Q: The target is a Roadblock/LC7 domain-containing protein from Acinetobacter.

Target sequence: MIGQFSRTAMVFIEKTLRECEQCIGFSGAALSSPDGLVLAMHGQISGDEAAACASSLFVESETALSYIGESEPRMMLLWTANKLLALHLLKNGSIFFVTSTEKNNFNAVLKFSLETSKKLDNALSIMG

Starting binder: DVYEEIIREFEELKREAREARTEEEFEEVLRRAFRALSRANALIRRYHRMGNSEELRERIERLQESNREIVRIIKETKERLDQ

Computed backbone of the complex, before any changes:
Amino acid sequence: MIGQFSRTAMVFIEKTLRECEQCIGFSGAALSSPDGLVLAMHGQISGDEAAACASSLFVESETALSYIGESEPRMMLLWTANKLLALHLLKNGSIFFVTSTEKNNFNAVLKFSLETSKKLDNALSIMG
Amino acid sequence: DVYEEIIREFEELKREAREARTEEEFEEVLRRAFRALSRANALIRRYHRMGNSEELRERIERLQESNREIVRIIKETKERLDQ
């Protein structure tokens, strides 16, 4: 019963992650559940590493933001030495993580990741 | 209890990391450790939403400590195996 209902949503999620190849400089993408388990991944990425990385960033950011009276970080865009990372904490607690080697056109990566996060939010809201 | 399950997994992983002798053994421990880290972080976020009781605060602190410890042990194990 639950598997069949989740199966339709999982097909959409997996397709959506594969479509992340359309992101300029795409390297890898992952989606983890509200419980921290990998739901899907695509590209040059370890789903478990991505989930651990993204969840840690959101937990530590919550602590740090409290110093200035802020809370509930929802999105991050980070430049590292080699990649641009876009991270989205979705409404149901899932985390979407996409990485790109694009160094200059960060607006394109950001726009893509925001549009994709909205698609995932919509699909996950139907699941629960 | 998901909290107790995660704590037990951390204890098992710490032991297995110290005992790992091959890169293959280490890679399996590493995969499971990252999964445990992610699960712990999800539970921490859930506890933050549930309130501010002493019990929840103690559980959050224990999970955070476990996260730090497993990361330390993994780093030490990788250094040992790389020698």
């Amino acid at each position: 019963m639950i598997g069949q209902f989740s199966r339709t949503a999982m097909v959409f999620i997996e397709k959506t992650l594969r479509e992340c190849e359309q992101c300029i400089g795409f390297s890898g993408a992952a989606l983890s559940s509200p419980d921290g388990l990998v739901l899907a991944m695509h590209g040059q990425i370890s789903g478990d590493e991505a989930a651990a990385c993204a969840s840690s960033l959101f937990v530590e950011s919550e602590t740090a933001l409290s110093y200035i009276g802020e809370s509930e970080p929802r999105m991050m865009l980070l430049w590292t030495a080699n990649k641009l990372l876009a991270l989205h904490l979705l409404k149901n607690g899932s985390i979407f993580f996409v990485t790109s080697t694009e160094k200059n056109n960060f607006n394109a990566v950001l726009k893509f990741s925001l549009e994709t996060s909205k698609k995932l939010d919509n699909a996950l809201s139907i699941m629960g | 209890d998901v909290y107790e399950e995660i704590i037990r997994e951390f204890e098992e992983l710490k032991r297995e990391a110290r005992e790992a002798r091959t890169e293959e053994e280490f890679e399996e421990v590493l995969r499971r450790a990252f999964r445990a880290l992610s699960r712990a972080n999800a539970l921490i976020r859930r506890y933050h939403r549930m309130g501010n009781s002493e019990e929840l605060r103690e559980r959050i602190e224990r999970l955070q400590e476990s996260n730090r410890e497993i990361v330390r042990i993994i780093k030490e194990t990788k250094e040992r195996l790389d020698q």

A: Every structure and binding outcome discussed here is computed, not measured.

Q: The first step pairs F34->N with R45->V. The binder's F34 lies against the target's D48, E49 and A52, while its R45 hydrogen-bonds to the target backbone at G93. What happens?

A: Predicted binding is greatly reduced, and the binder finds no reliable placement. Losing the broad aromatic surface may matter, but this step cannot separate the two replacements.

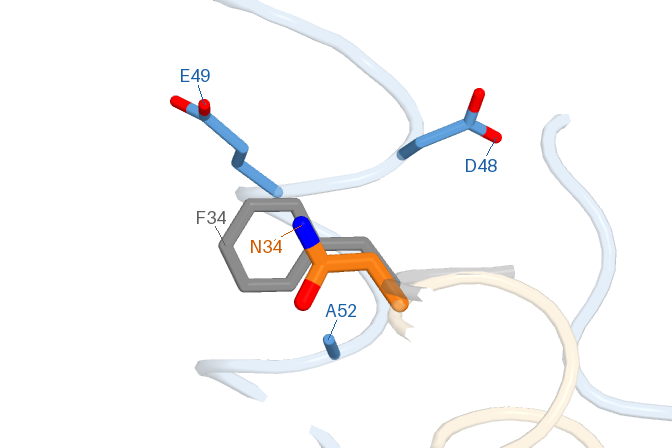
F34->N beside target D48, E49 and A52, with the old side chain gray, the new one orange and the target's residues blue. The close-ups each come from a single predicted structure, whose polar contacts are dashed; only those that persist from model to model count as bonds in the text.

Q: What about changing that phenylalanine alone, with F34->D?

A: Computed binding goes down sharply, with no dependable model of the complex. Aspartate removes the ring and probably repels the target's acidic D48 and E49.

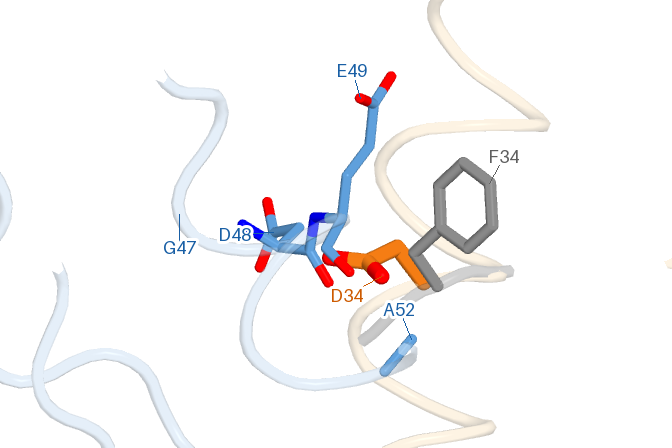
F34->D, laid onto the earlier design's pose, near target D48, E49 and A52.

Q: Next come S38->A and N67->S. Binder S38 touches target G36 and A51 and hydrogen-bonds to the G36 backbone; binder N67 has no lasting contact. How does the pair fare?

A: It underperforms in silico. Alanine still touches G36 and A51, and binder R45 gains contact with target V59, but serine's hydrogen bond is gone. That loss is the likely cause, though neither replacement is isolated.

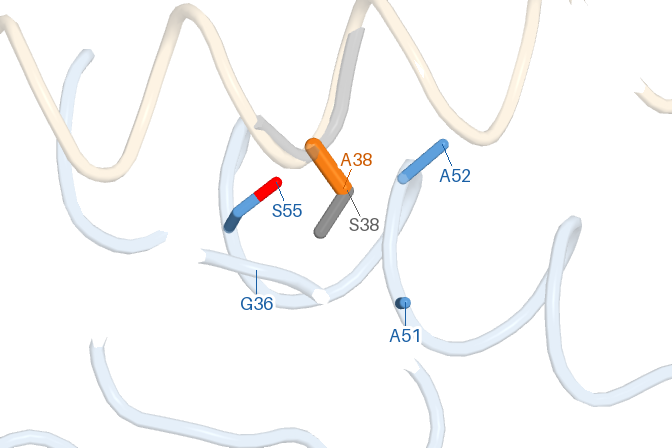
S38->A among target G36, A51, A52 and S55.

Q: The binder's R39 rests on the target's L37. What does R39->E do?

A: It is predicted to be strongly deleterious, leaving the binding position uncertain. Glutamate may cover that leucine poorly and bring negative charge too near target D35.

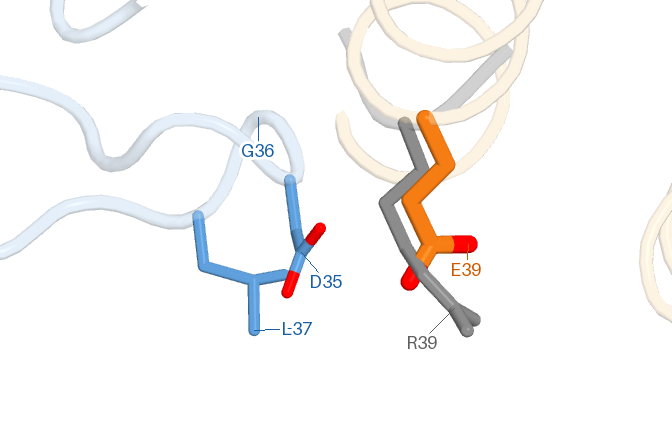
R39->E near target D35, G36 and L37.

Q: Binder A42 touches target D35, and binder R46 forms a salt bridge with it. What about A42->Y with R46->H?

A: This is expected to be a much weaker binder, and no clear complex emerges. Tyrosine may be too bulky for alanine's space, although either replacement could contribute.

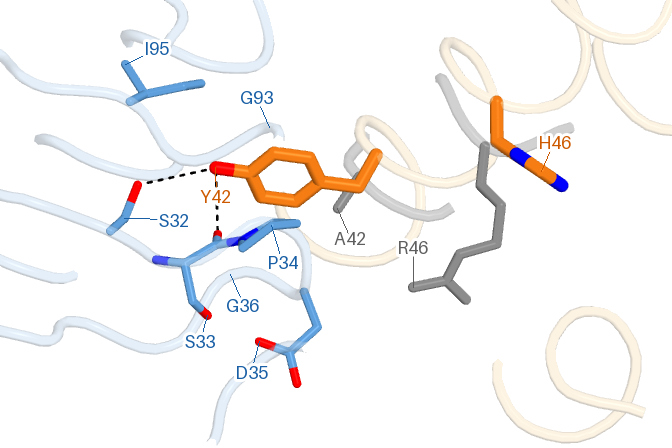
A42->Y and R46->H around target P34, D35 and G36.

Q: And A42->T with R46->I, at the same positions beside D35?

A: Again computed binding goes far down, without a settled pose. Perhaps even threonine crowds the target's loop, but the arginine changes too.

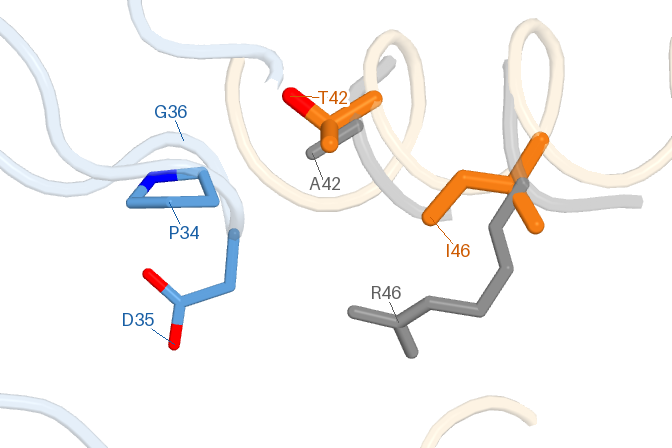
A42->T and R46->I beside target P34, D35 and G36.

Q: The binder's L30 makes no persistent contact with the target. What comes of L30->K?

A: Predicted binding is improved, and this variant replaces the start as the best design so far. Lysine forms a salt bridge with target E49, plausibly complementing the acidic patch where binder F34 sits.

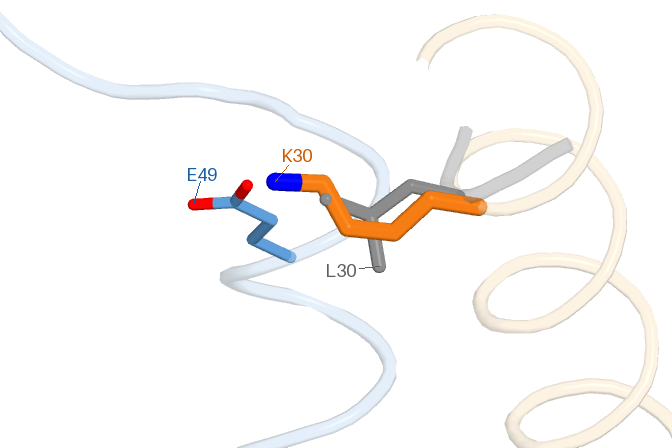
L30->K beside target E49.

Q: Binder N41 hydrogen-bonds to target S55 and S56 and touches V59 on the same helix. How does N41->R compare?

A: It underperforms by a wide margin in silico. Arginine still touches those residues, keeps the S56 bond, loses the S55 bond and adds a salt bridge to target E60. Binder S38 also gains contacts. The contacts alone do not explain the drop; accommodating a long, charged side chain may be costly.

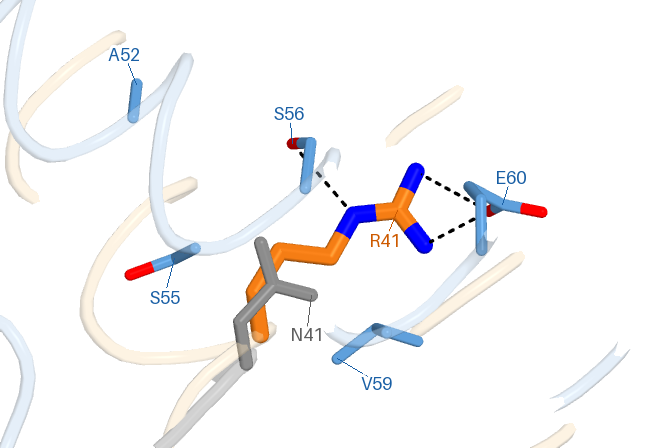
N41->R among target S55, S56, V59 and E60.

Q: What about R45->V alone, where the arginine bonds to the target's G93 backbone?

A: Predicted binding is reduced. Valine only grazes target V59, suggesting that it is too short to span the gap.

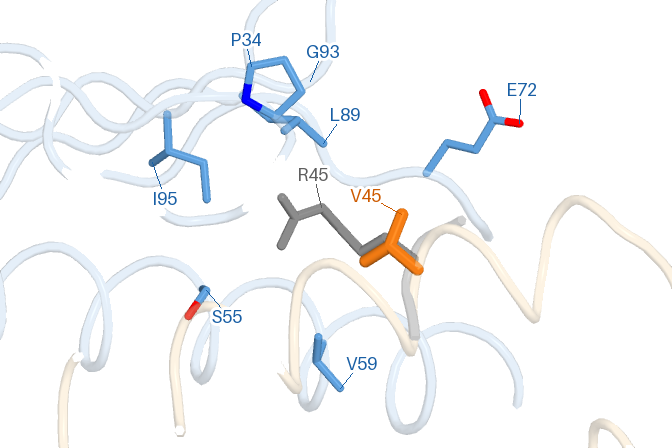
R45->V near target V59, G93 and I95.

Q: The next step combines E4->R, away from the interface, with N41->Q, facing target S55, S56 and V59. What is the result?

A: Predicted binding is essentially unchanged, so neither is kept. Glutamine touches the same residues and bonds to S56 but not S55, while binder R35 and S38 gain contacts. A modestly longer, uncharged amide appears to fit.

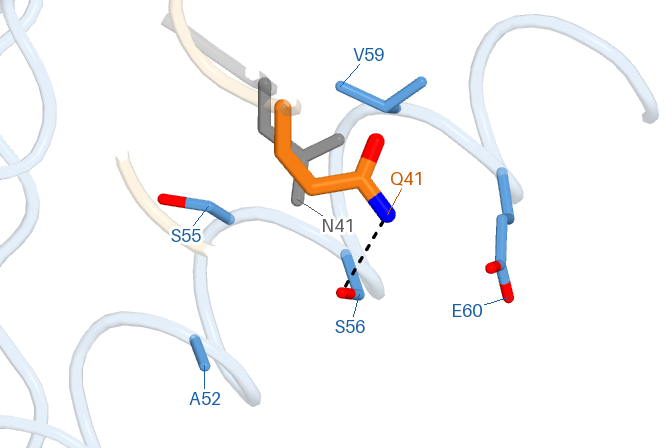
N41->Q among target S55, S56 and V59.

Q: What does A42->K do alone, at the alanine touching target D35?

A: Computed binding goes down steeply, and no trustworthy pose remains. Although lysine could attract the aspartate, space seems to matter more than charge here.

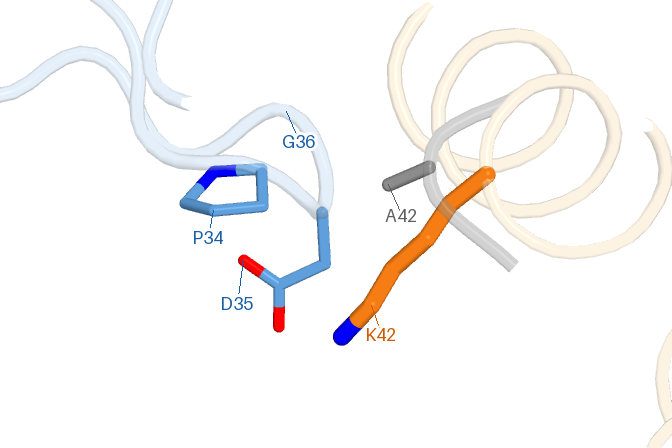
A42->K beside target P34, D35 and G36.

Q: And S38->L, at the serine that bonds to target G36 and touches A51?

A: This is predicted to be highly deleterious, with no well-defined complex. Leucine cannot make serine's hydrogen bond and probably overfills the site.

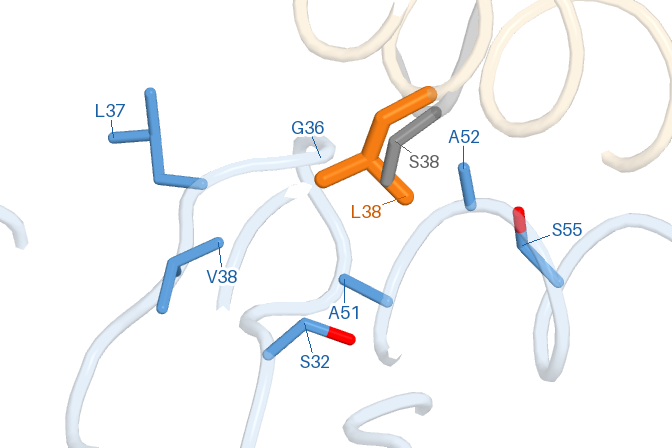
S38->L among target G36, A51, A52 and S55.

Q: Binder H48 touches and hydrogen-bonds to target E62. How does H48->R fare?

A: It outperforms the best design so far in silico and is carried forward with K30. Arginine forms a salt bridge with E62 and hydrogen-bonds to the target's T63 and V59 backbone. Its reach and charge apparently outweigh the accompanying loss of binder R45's bond to target G93.

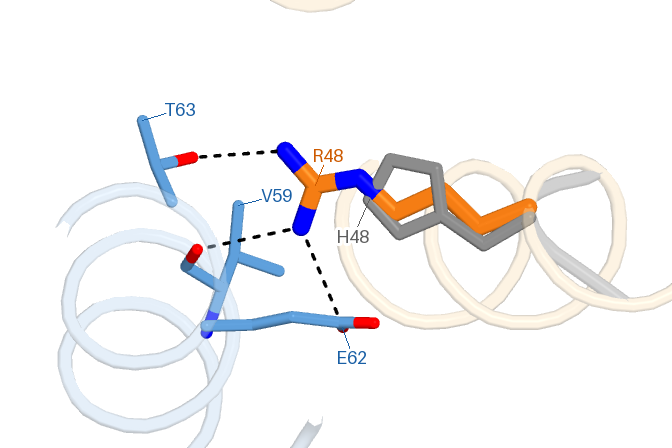
H48->R beside target V59, E62 and T63.

Q: Back at the serine facing target G36 and A51, what about S38->V?

A: Predicted binding is greatly reduced. Valine touches target G36, A51, A52 and S55 but makes no hydrogen bond, and binder R39 and A42 shift to other partners on the target's loop. The branched side chain may push the helix out of position.

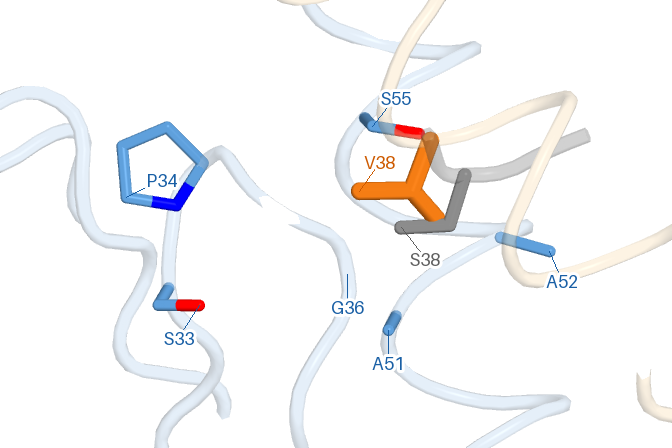
S38->V among target G36, A51, A52 and S55.

Q: What happens with R39->M and A42->K, whose original residues touch target L37 and D35 respectively?

A: The variant is expected to be a far weaker binder and cannot be placed with confidence. A42->K has a similar effect alone, so this says little about methionine.

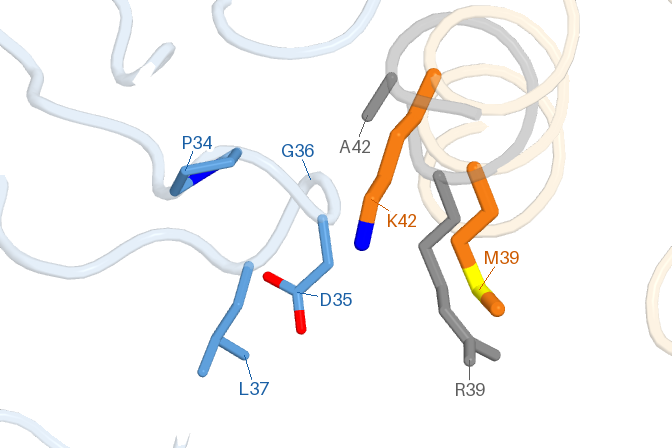
R39->M and A42->K near target P34, D35, G36 and L37.

Q: And R46->F alone, at the salt bridge to target D35?

A: It is predicted to be roughly neutral and is not kept. Phenylalanine makes no consistent contact, so the bridge seems dispensable. That points to binder position 42 as the likelier problem in the earlier pairs with position 46.

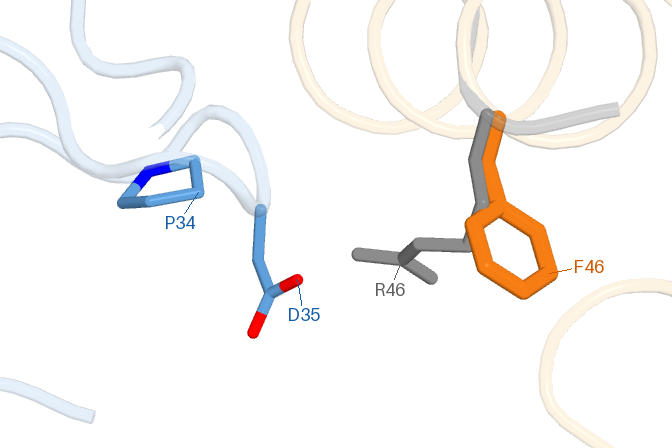
R46->F near target P34 and D35.

Q: What about R46->K at that same bridge, together with R21->S in a binder loop off the interface?

A: Computed binding stays about level, and the best design so far stands. Neither new residue holds a target contact, again suggesting that the bridge adds little.

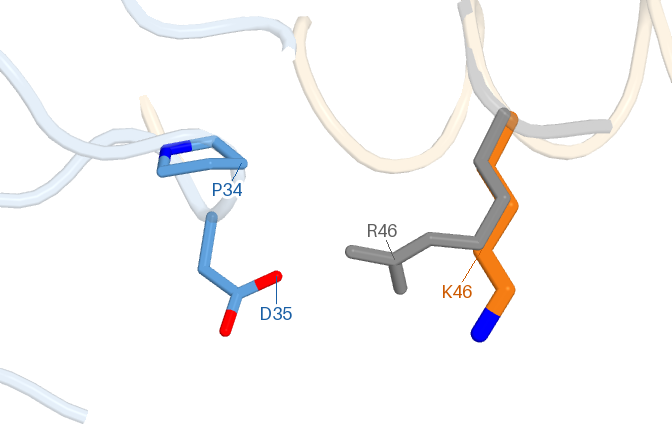
R46->K near target P34 and D35.

Q: The binder's own L37 touches target A52, and its R45 now rests on target V59. What do L37->V and R45->M do?

A: Together they are predicted to be beneficial, and both are kept. Each touches the same partner as before, so the contacts offer no clear explanation. Methionine may suit the nonpolar V59 while retaining the reach that valine lacks at position 45, but neither replacement can take the credit alone.

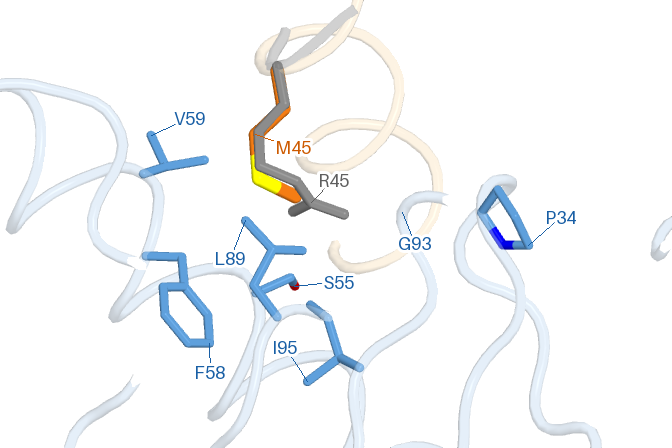
R45->M near target F58, V59 and I95.

Q: Which design ranks best overall?

A: The one carrying L30->K, L37->V, R45->M and H48->R, which is expected to be a much stronger binder than the start and has a confidently modelled interface.

Its sequence: DVYEEIIREFEELKREAREARTEEEFEEVKRRAFRAVSRANALIMRYRRMGNSEELRERIERLQESNREIVRIIKETKERLDQ

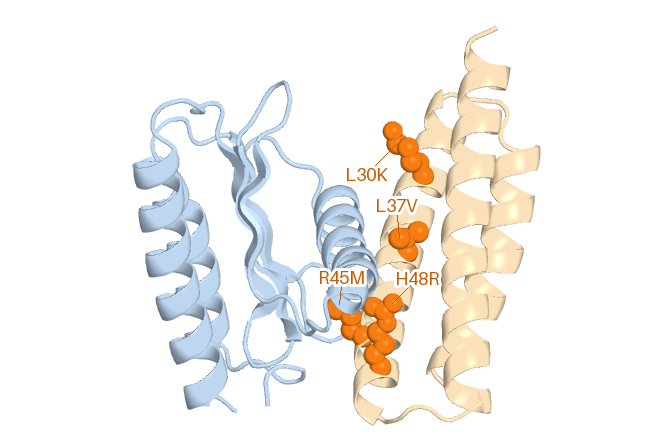
The whole final complex, with the target pale blue, the binder pale orange and side chains that differ from the start as orange spheres.

Q: So what does this target want from a binder?

A: The predictions favor a helix, here the binder's second, laid against the target's D35 to L37 loop and its helical surface from D48 to T63. They reward positive charge toward both ends, with binder K30 meeting target E49 and binder R48 meeting target E62.

Between those ends, they favor a binder with aromatic F34, a small hydrogen-bonding serine at 38, an uncharged amide at 41 and a tiny alanine at 42. Arginine is preferred to glutamate at 39, and valine at 37 with a long, nonpolar methionine at 45 is favored as a pair. Position 46 appears tolerant.

The predictions argue against acidic residues at binder positions 34 and 39, larger side chains at 38 and 42, arginine at 41 and valine at 45. Complementary charge seems to help only where the side chain also fits.